A helical minibinder against orotidine 5'-phosphate decarboxylase

The starting design, a 79-residue minibinder, laid two helices across a largely helical surface of its target, orotidine 5'-phosphate decarboxylase. None of the binders described here was made or assayed; all structures and binding effects were computed.

Target sequence: MMSKMPIIKRKKSIIPSCDVATLGRLRELVDQTHSVEGIGAYKVGFGLVIPYGMKKVVETIRKITDHPIIYDHQKAATDIPDTGAKFMKACKDSGCSAVILFPEAGPATEEAWINAAKKEKINAIIGGEMTHKGFLESDKGFLKDDMPKRAYTIAANLGIKDFVVPGNKPEKITEYKSMLEAMNVKPALYSPGLITQGGSITEGAKAAGSNWHAIIGRAIYQAKDINKAAKQLVKEIRNI

Starting design: NKELERRVDEAYSKVMKKLKVLEKARKRLKKLEDDSDSSDDEIAEARRAVSKTKKKAQKAIKKWKAAWSERDKARAAAS

Predicted structure:
């Protein structure tokens, strides 16, 4: 049986998106939020990892909390199949808990990168549809409209239970959840695109159901009082 | 090997077809549920359509998973 522990223990959580410029700001953000009941993980991006290295970023967070650390390169799985092994080893060796993949390079890359994650025993969270305008062909993007469904269904068949879905598109969240449930997957859903990108936490939570993690950036790290902002967001997601 | 890949691709094409029909049925149900003028009979019929198309999608998914598994076994034997 392939029953794995979930990446995030609680079913509903807030994930601060740590898109700050320095390790000092990162430490401040984590200090102010890690003890707030309802924070599930920290998401870090290339803005910290490129200048400081992933190992240093992870160490900064680990000195404060054991919460999961999710690396979102946002270009992960847009390369050829063979590079997946190097990517996953680098992420694992640097101590991150999970990686987000948007496998826009196609099904061969997606399969290879998911299998590489399995081999390194690092969790993968699979994205398909992004939050911005101009992503899919029907919205004048480069990708066919069925690309997210293809990415999610292949990932589900490979045993993935964790998926990124766009928080500003609640009808799409419902659609993708319904599709995954038809495949006998009870997904954990992770949603960016909330608040500052126009997505409603209430509408996102209703669409995603009880196993949902809201990825929130500027509303937390640019808040006048980071701790209060985090507490308020946790209370909001809890009341839905 | 090429035949096994073709079978996976064909089975998957059918999965995507059935999922598209399910999506249409689910959107119709949502529209009726949101419309205060919808009758109980209309909503009940739309719910049955969602259930029926879900079962058809699940059948196609099972066939696709079987084709995928057979291809994986062949790949493992060849490596």
């Amino acid at each position: 049986m392939m029953s794995k522990m979930p990446i995030i223990k609680r079913k509903k959580s807030i994930i601060p998106s740590c898109d700050v410029a320095t390790l000092g700001r990162l430490r401040e953000l984590v200090d102010q939020t890690h003890s707030v009941e309802g924070i599930g993980a920290y998401k870090v991006g290339f803005g910290l990892v490129i200048p400081y290295g992933m190992k240093k970023v992870v160490e900064t967070i680990r000195k404060i909390t054991d919460h999961p650390i999710i690396y979102d390169h946002q270009k992960a799985a847009t390369d050829i199949p063979d590079t997946g092994a190097k990517f996953m080893k680098a992420c694992k060796d640097s101590g991150c808990s999970a990686v987000i993949l948007f496998p826009e390079a196609g099904p061969a890359t997606e399969e290879a990168w998911i299998n590489a994650a399995k081999k390194e025993k690092i969790n993968a969270i699979i994205g398909g549809e992004m939050t911005h305008k101009g992503f899919l062909e029907s919205d004048k993007g480069f990708l066919k409209d069925d690309m997210p469904k293809r990415a999610y269904t292949i990932a589900a068949n490979l045993g993935i239970k964790d998926f990124v879905v766009p928080g500003n598109k609640p009808e799409k969240i419902t659609e993708y959840k319904s599709m995954l449930e038809a495949m006998n997957v009870k997904p954990a859903l992770y949603s960016p695109g909330l608040i500052t990108q126009g997505g409603s936490i209430t509408e996102g939570a209703k669409a995603a159901g009880s196993n949902w993690h809201a990825i929130i950036g500027r509303a937390i790290y640019q808040a006048k009082d980071i701790n209060k902002a985090a507490k308020q967001l946790v209370k909001e997601i809890r009341n839905i | 090997n090429k035949e096994l890949e073709r079978r996976v691709d064909e089975a998957y094409s059918k999965v995507m077809k059935k999922l598209k029909v399910l999506e249409k049925a689910r959107k119709r149900l949502k529209k009726l549920e949101d419309d205060s003028d919808s009758s109980d009979d209309e909503i009940a019929e739309a719910r049955r359509a969602v259930s029926k198309t879900k079962k058809k999608a699940q059948k196609a998914i099972k066939k696709w998973k079987a084709a995928w598994s057979e291809r994986d076994k062949a790949r493992a034997a060849a490596s």

On the binder's first helix, Tyr12 and Met16 met the target's Lys149, Arg150 and Thr153, while Leu19, Glu23 and Arg26 followed the target helix from Glu175 to Met179. On the second, Gln58 and Ile61 met the target's Ala182 and Met183, and Trp64 and Trp68 covered the target patch around Ile154 and Leu158. Farther along, the binder's Arg71, Asp72 and Arg75 gathered near the target's Glu111. Each mutant was built on and compared with the reference, meaning the best design so far.

The swap R75I replaced a second-helix arginine that formed a salt bridge with the target's Glu111. Predicted binding was diminished, and the starting design remained the reference. Isoleucine made no lasting contact with the target. A positive charge here probably helped, perhaps partly by offsetting repulsion between Glu111 and the binder's Asp72.

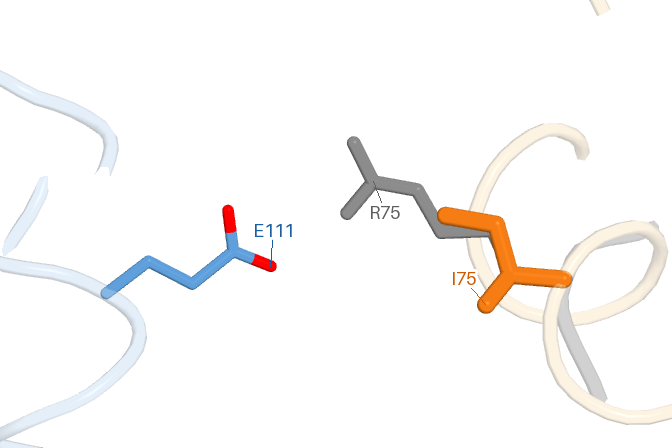
R75I beside the target's Glu111, with the old side chain in gray, the new one in orange and the target in blue. Each close-up shows one of several predicted models, with close polar atoms joined by dashes; a bond that most other predictions lack is treated as absent in the text.

The next mutant combined K27R, I61M and R75L. Lys27, on the first helix, had no regular partner, Ile61 rested on the target's Met183, and Arg75 paired with its Glu111. According to the structural model, the combination greatly decreased binding, and it was dropped. The binder could not be placed reliably. Losing the charge at position 75 may have contributed, but the swaps' effects could not be separated.

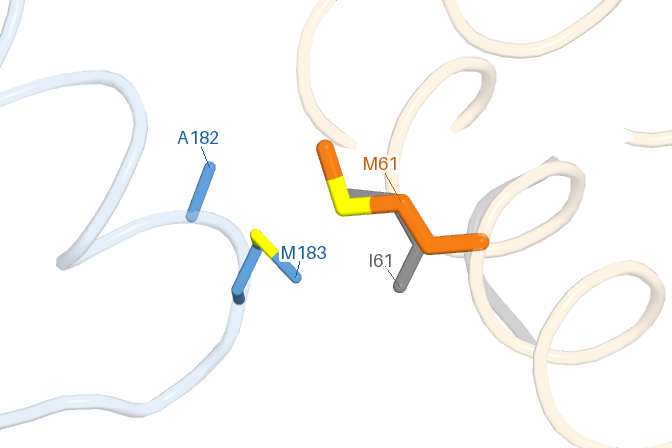
I61M with the target's Ala182 and Met183.

R26P changed a first-helix arginine that lay against the target's Ser178. The computed verdict was an impaired binder, so the reference stood. No dependable bound arrangement emerged. Proline lacks the backbone amide hydrogen that a helix uses for hydrogen bonding, so it probably disturbed the helix besides removing a contact.

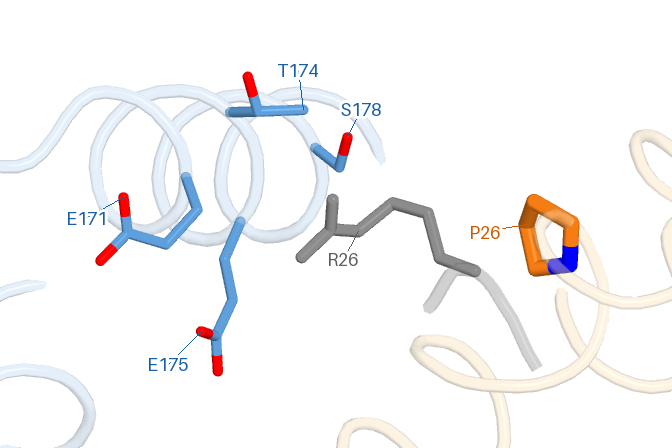
R26P with the target's Glu171, Thr174, Glu175 and Ser178.

Q58L replaced a second-helix glutamine that was hydrogen-bonded to the backbone of the target's Ala182. Modelled binding was diminished, and the swap was discarded. The mutant's position on the target was uncertain. A leucine side chain cannot form that hydrogen bond, which plausibly helped to locate the helix.

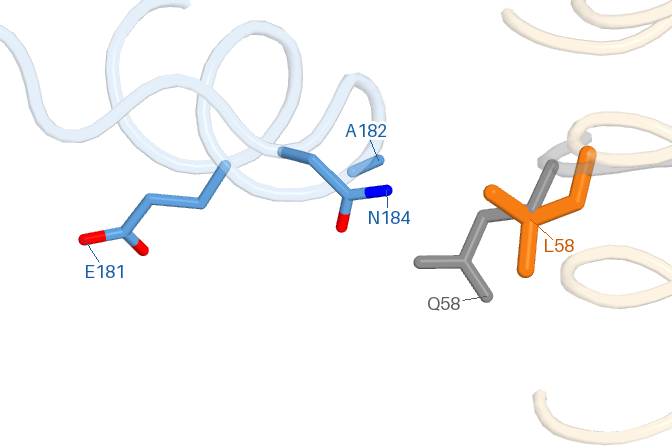
Q58L with the target's Glu181, Ala182 and Asn184.

L19M, L22A and K27P came together on the first helix. Leu19 had leaned on the target's Met179, Leu22 had grazed its Ala182, and Lys27 had been free of steady contact. In the model, these swaps decreased binding, and none was kept. The complex was too uncertain to reveal new contacts. A proline within the helix was a reasonable suspect, although either hydrophobic replacement could also have mattered.

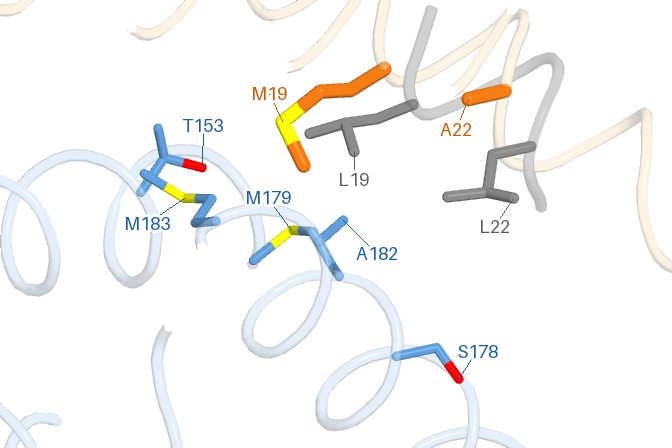
L19M and L22A with the target's Thr153, Ser178, Met179, Ala182 and Met183.

Y12L exchanged a first-helix tyrosine that pressed against the target's Arg150 and hydrogen-bonded to its Thr153. The predicted verdict was a greatly improved binder, which became the reference. Leu12 nestled against the target's Arg150, Thr153 and Ile154, and the binder's Met16 now reached the target's Asp146. A compact, branched side chain apparently suited the nonpolar parts of this patch well enough to outweigh the lost hydrogen bond.

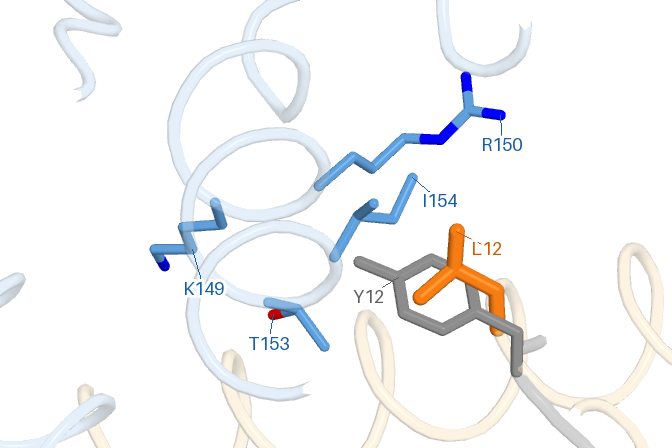
Y12L with the target's Lys149, Arg150, Thr153 and Ile154.

R71M replaced the other second-helix arginine paired with the target's Glu111. Predicted binding was roughly preserved, and the reference kept Arg71. Methionine found no steady partner, and the binder's Lys65 and Trp68 lost contact with the target's Asn157 and Leu158, respectively. This salt bridge seemed dispensable, perhaps because Arg75 remained, though the contacts did not explain why the combined losses cost so little.

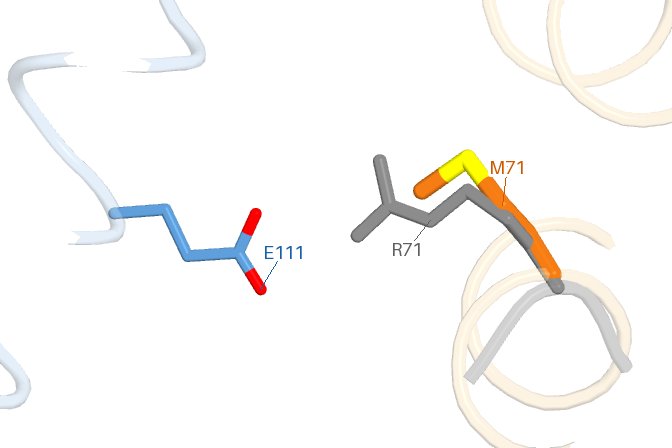
R71M with the target's Glu111.

L22F enlarged a first-helix residue that only brushed the target's Ser178 and Ala182. According to the structural model, the swap increased binding, and it joined Y12L in the reference. Phe22 settled against Ser178. Its broad ring probably made a firmer contact across a gap that leucine had scarcely spanned.

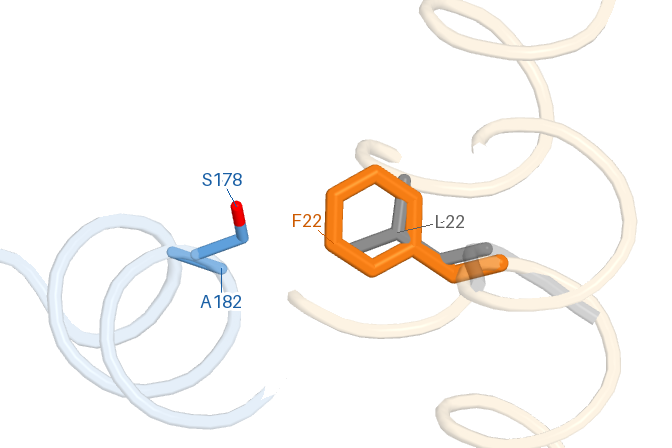
L22F with the target's Ser178 and Ala182.

Another mutant carried K27R, D72R and R75K. Lys27 still lacked a stable partner, while Asp72 sat near the like-charged Glu111 of the target and Arg75 bridged to it. The computed verdict was an approximately equivalent binder, and the reference was unchanged. Arg27 just reached the target's Glu175, Arg72 made no persistent contact, and Lys75 only skimmed Glu111. Removing the repulsion at position 72 may have balanced the loss of the salt bridge.

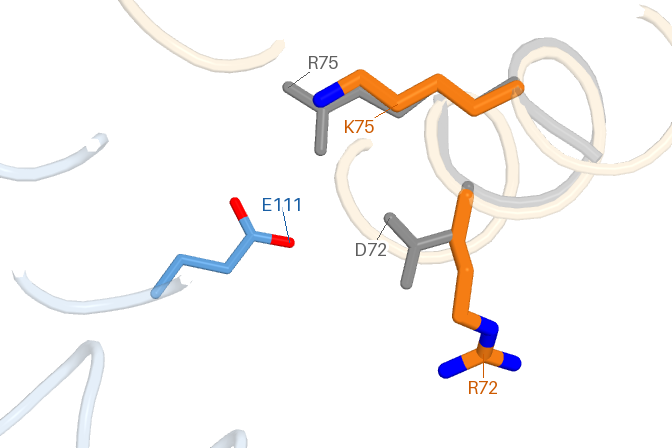
R75K and D72R with the target's Glu111.

M16Q replaced a first-helix methionine lying across the target's Asp146, Lys149 and Arg150. Predicted binding was diminished, so Met16 stayed. Glutamine still met Lys149 and Arg150 and added a hydrogen bond to the target's Thr153, but it lost Asp146, and the binder's Gln58 lost its packing against the target's Ala182. The new bond probably did not repay the cost of stripping water from an amide where a nonpolar chain had fitted.

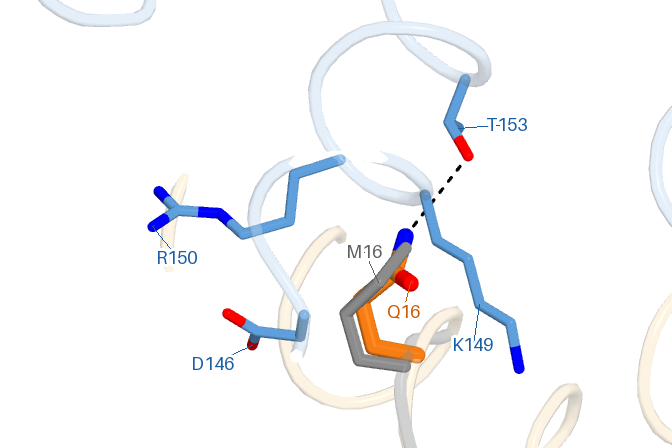
M16Q with the target's Asp146, Lys149, Arg150 and Thr153.

S51A altered a second-helix serine that made no sustained contact with the target. In the model, it left binding essentially unaffected, and the reference stood. Alanine was equally uninvolved, as would be expected of a position outside the interface.

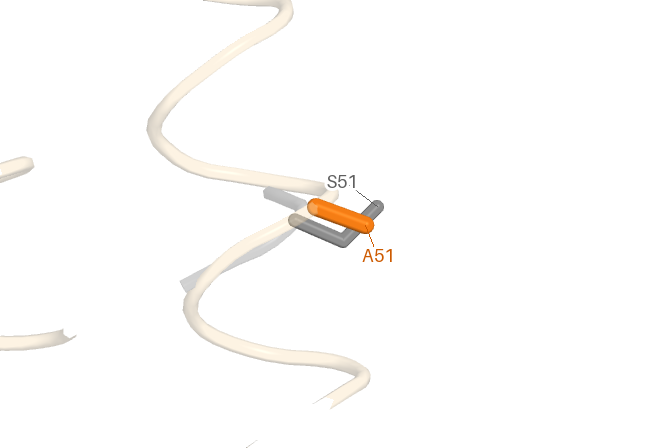
S51A, with no target residue near enough to be drawn.

W68Y changed a second-helix tryptophan that covered the target's Glu111, Ile154 and Leu158. The predicted verdict was a comparable binder, and Trp68 was retained. Tyrosine lost Ile154 but kept the others and hydrogen-bonded to Glu111, which no longer lay close to the binder's Asp72. A smaller aromatic ring apparently supplied enough of the packing.

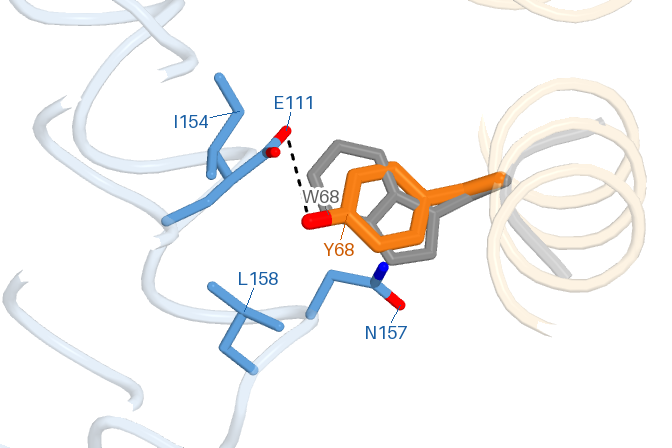
W68Y with the target's Glu111, Ile154, Asn157 and Leu158.

F22P, K54N and Q58N involved both helices. Phe22 had rested on the target's Ser178, while Lys54 and Gln58 lay against its Ala182, the glutamine also bonding to the backbone there. Computed binding was sharply diminished, and the mutant was set aside. Pro22 made no stable contact, and both asparagines scarcely reached Ala182. The binder's Arg26 traded a hydrogen bond to Ser178 for a salt bridge with the target's Glu175. Helix distortion and shortened side chains were both plausible causes, but neither was isolated.

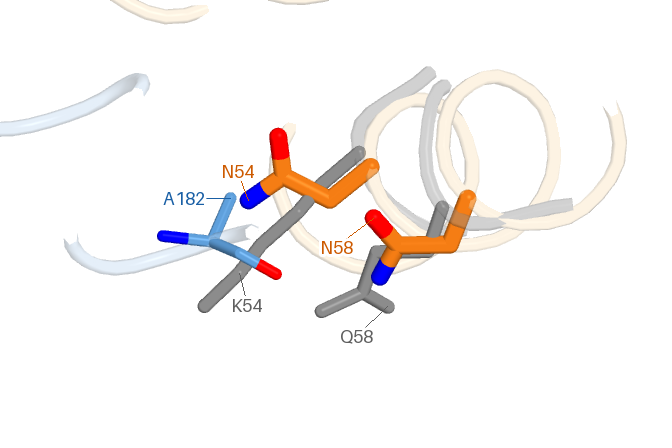
Q58N and K54N with the target's Ala182.

W68F again replaced the tryptophan spanning the target's Glu111, Ile154 and Leu158. According to the structural model, binding was largely unaffected, and the swap was not adopted. Phenylalanine kept Glu111 and Leu158, while the binder's Gln58 lost its packing against the target's Ala182. Since phenylalanine and tyrosine both served, neither the reach to Ile154 nor a hydrogen bond to Glu111 seemed essential.

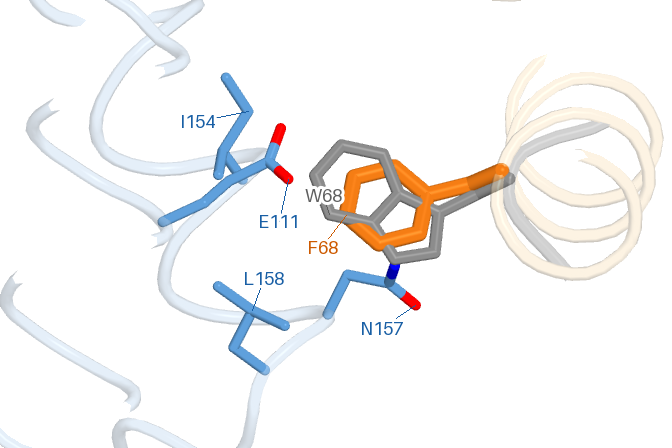
W68F with the target's Glu111, Ile154, Asn157 and Leu158.

F22M exchanged the ring resting on the target's Ser178 for a flexible chain. The computed verdict was a roughly equivalent binder, and Phe22 remained. Methionine lay against the target's Ala182 instead. The position thus seemed to need a hydrophobic side chain with enough reach, whether aromatic or not.

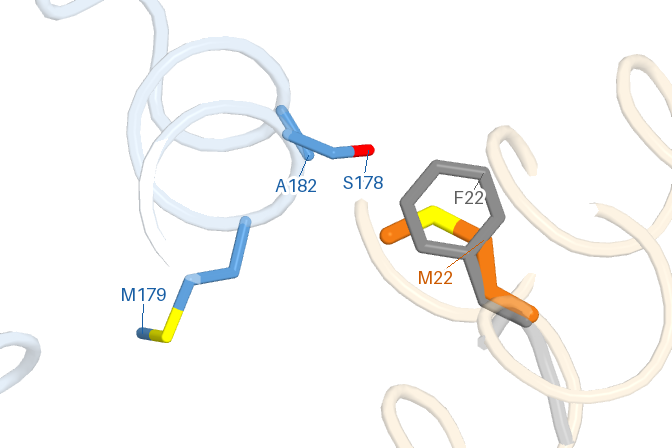
F22M with the target's Ser178, Met179 and Ala182.

L19F and E23D, on the first helix, were combined with S51A. Leu19 had touched the target's Met179, Glu23 had lain against its like-charged Glu175, and Ser51 had no partner. Predicted binding was enhanced, and all three swaps entered the reference. Phe19 stayed on Met179, while Asp23, still against Glu175, formed a salt bridge with the target's Lys149. The binder's Lys27 now paired with Glu175, and its Arg26 lost a hydrogen bond to the target's Ser178. Ala51 made no steady contact and had been neutral alone, so the gain probably came from the larger ring, the new charge pairing, or both.

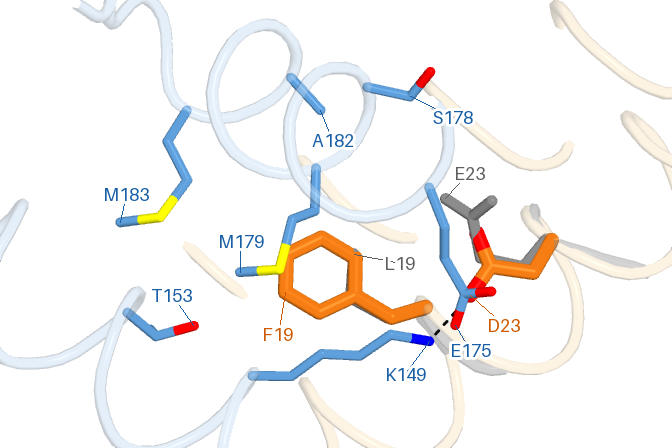
E23D and L19F with target residues including Lys149, Glu175 and Met179.

K27N replaced the first-helix lysine now paired with the target's Glu175. In the model, binding was about unchanged, and the reference kept Lys27. Asparagine held no lasting contact, suggesting that this salt bridge added little, as is common for charge pairs open to water.

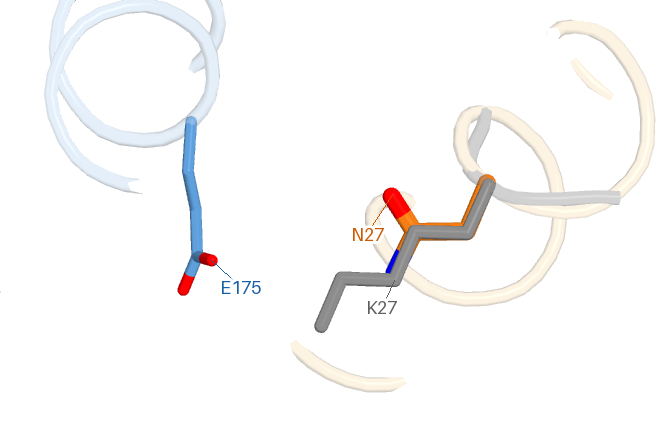
K27N with the target's Glu175.

The best design overall carried Y12L, L19F, L22F, E23D and S51A. It was predicted to bind far better than the starting design, and its interface was modelled with confidence.

Final design: NKELERRVDEALSKVMKKFKVFDKARKRLKKLEDDSDSSDDEIAEARRAVAKTKKKAQKAIKKWKAAWSERDKARAAAS

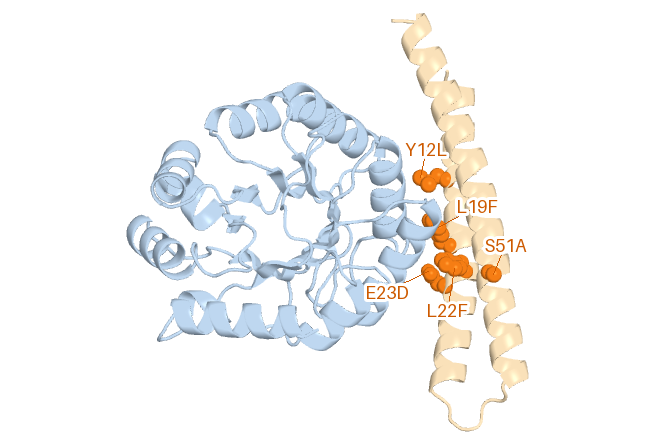
The whole final complex, with the target in pale blue, the binder in pale orange and side chains that differ from the start as orange spheres.

The predictions favored a hydrophobic face on the binder's first helix: compact leucine at 12, which gave the largest single gain, methionine over glutamine at 16, and phenylalanine or methionine at 22. Phe19 on the target's Met179 and Asp23 near its Lys149 were favored together. On the second helix, the predictions supported Gln58 for its hydrogen bond to the target backbone, any of the three aromatic rings tried at 68, and a positive charge at 75 near the target's Glu111. The binder's Ile61 and Trp64 supplied further packing, though neither was varied alone, while the salt bridges from its Lys27 and Arg71 were individually dispensable. The changes to avoid, on these predictions, were a polar amide at 16, aliphatic replacements at 58 or 75, and proline in the first helix, which appeared only in mutants that fared worse.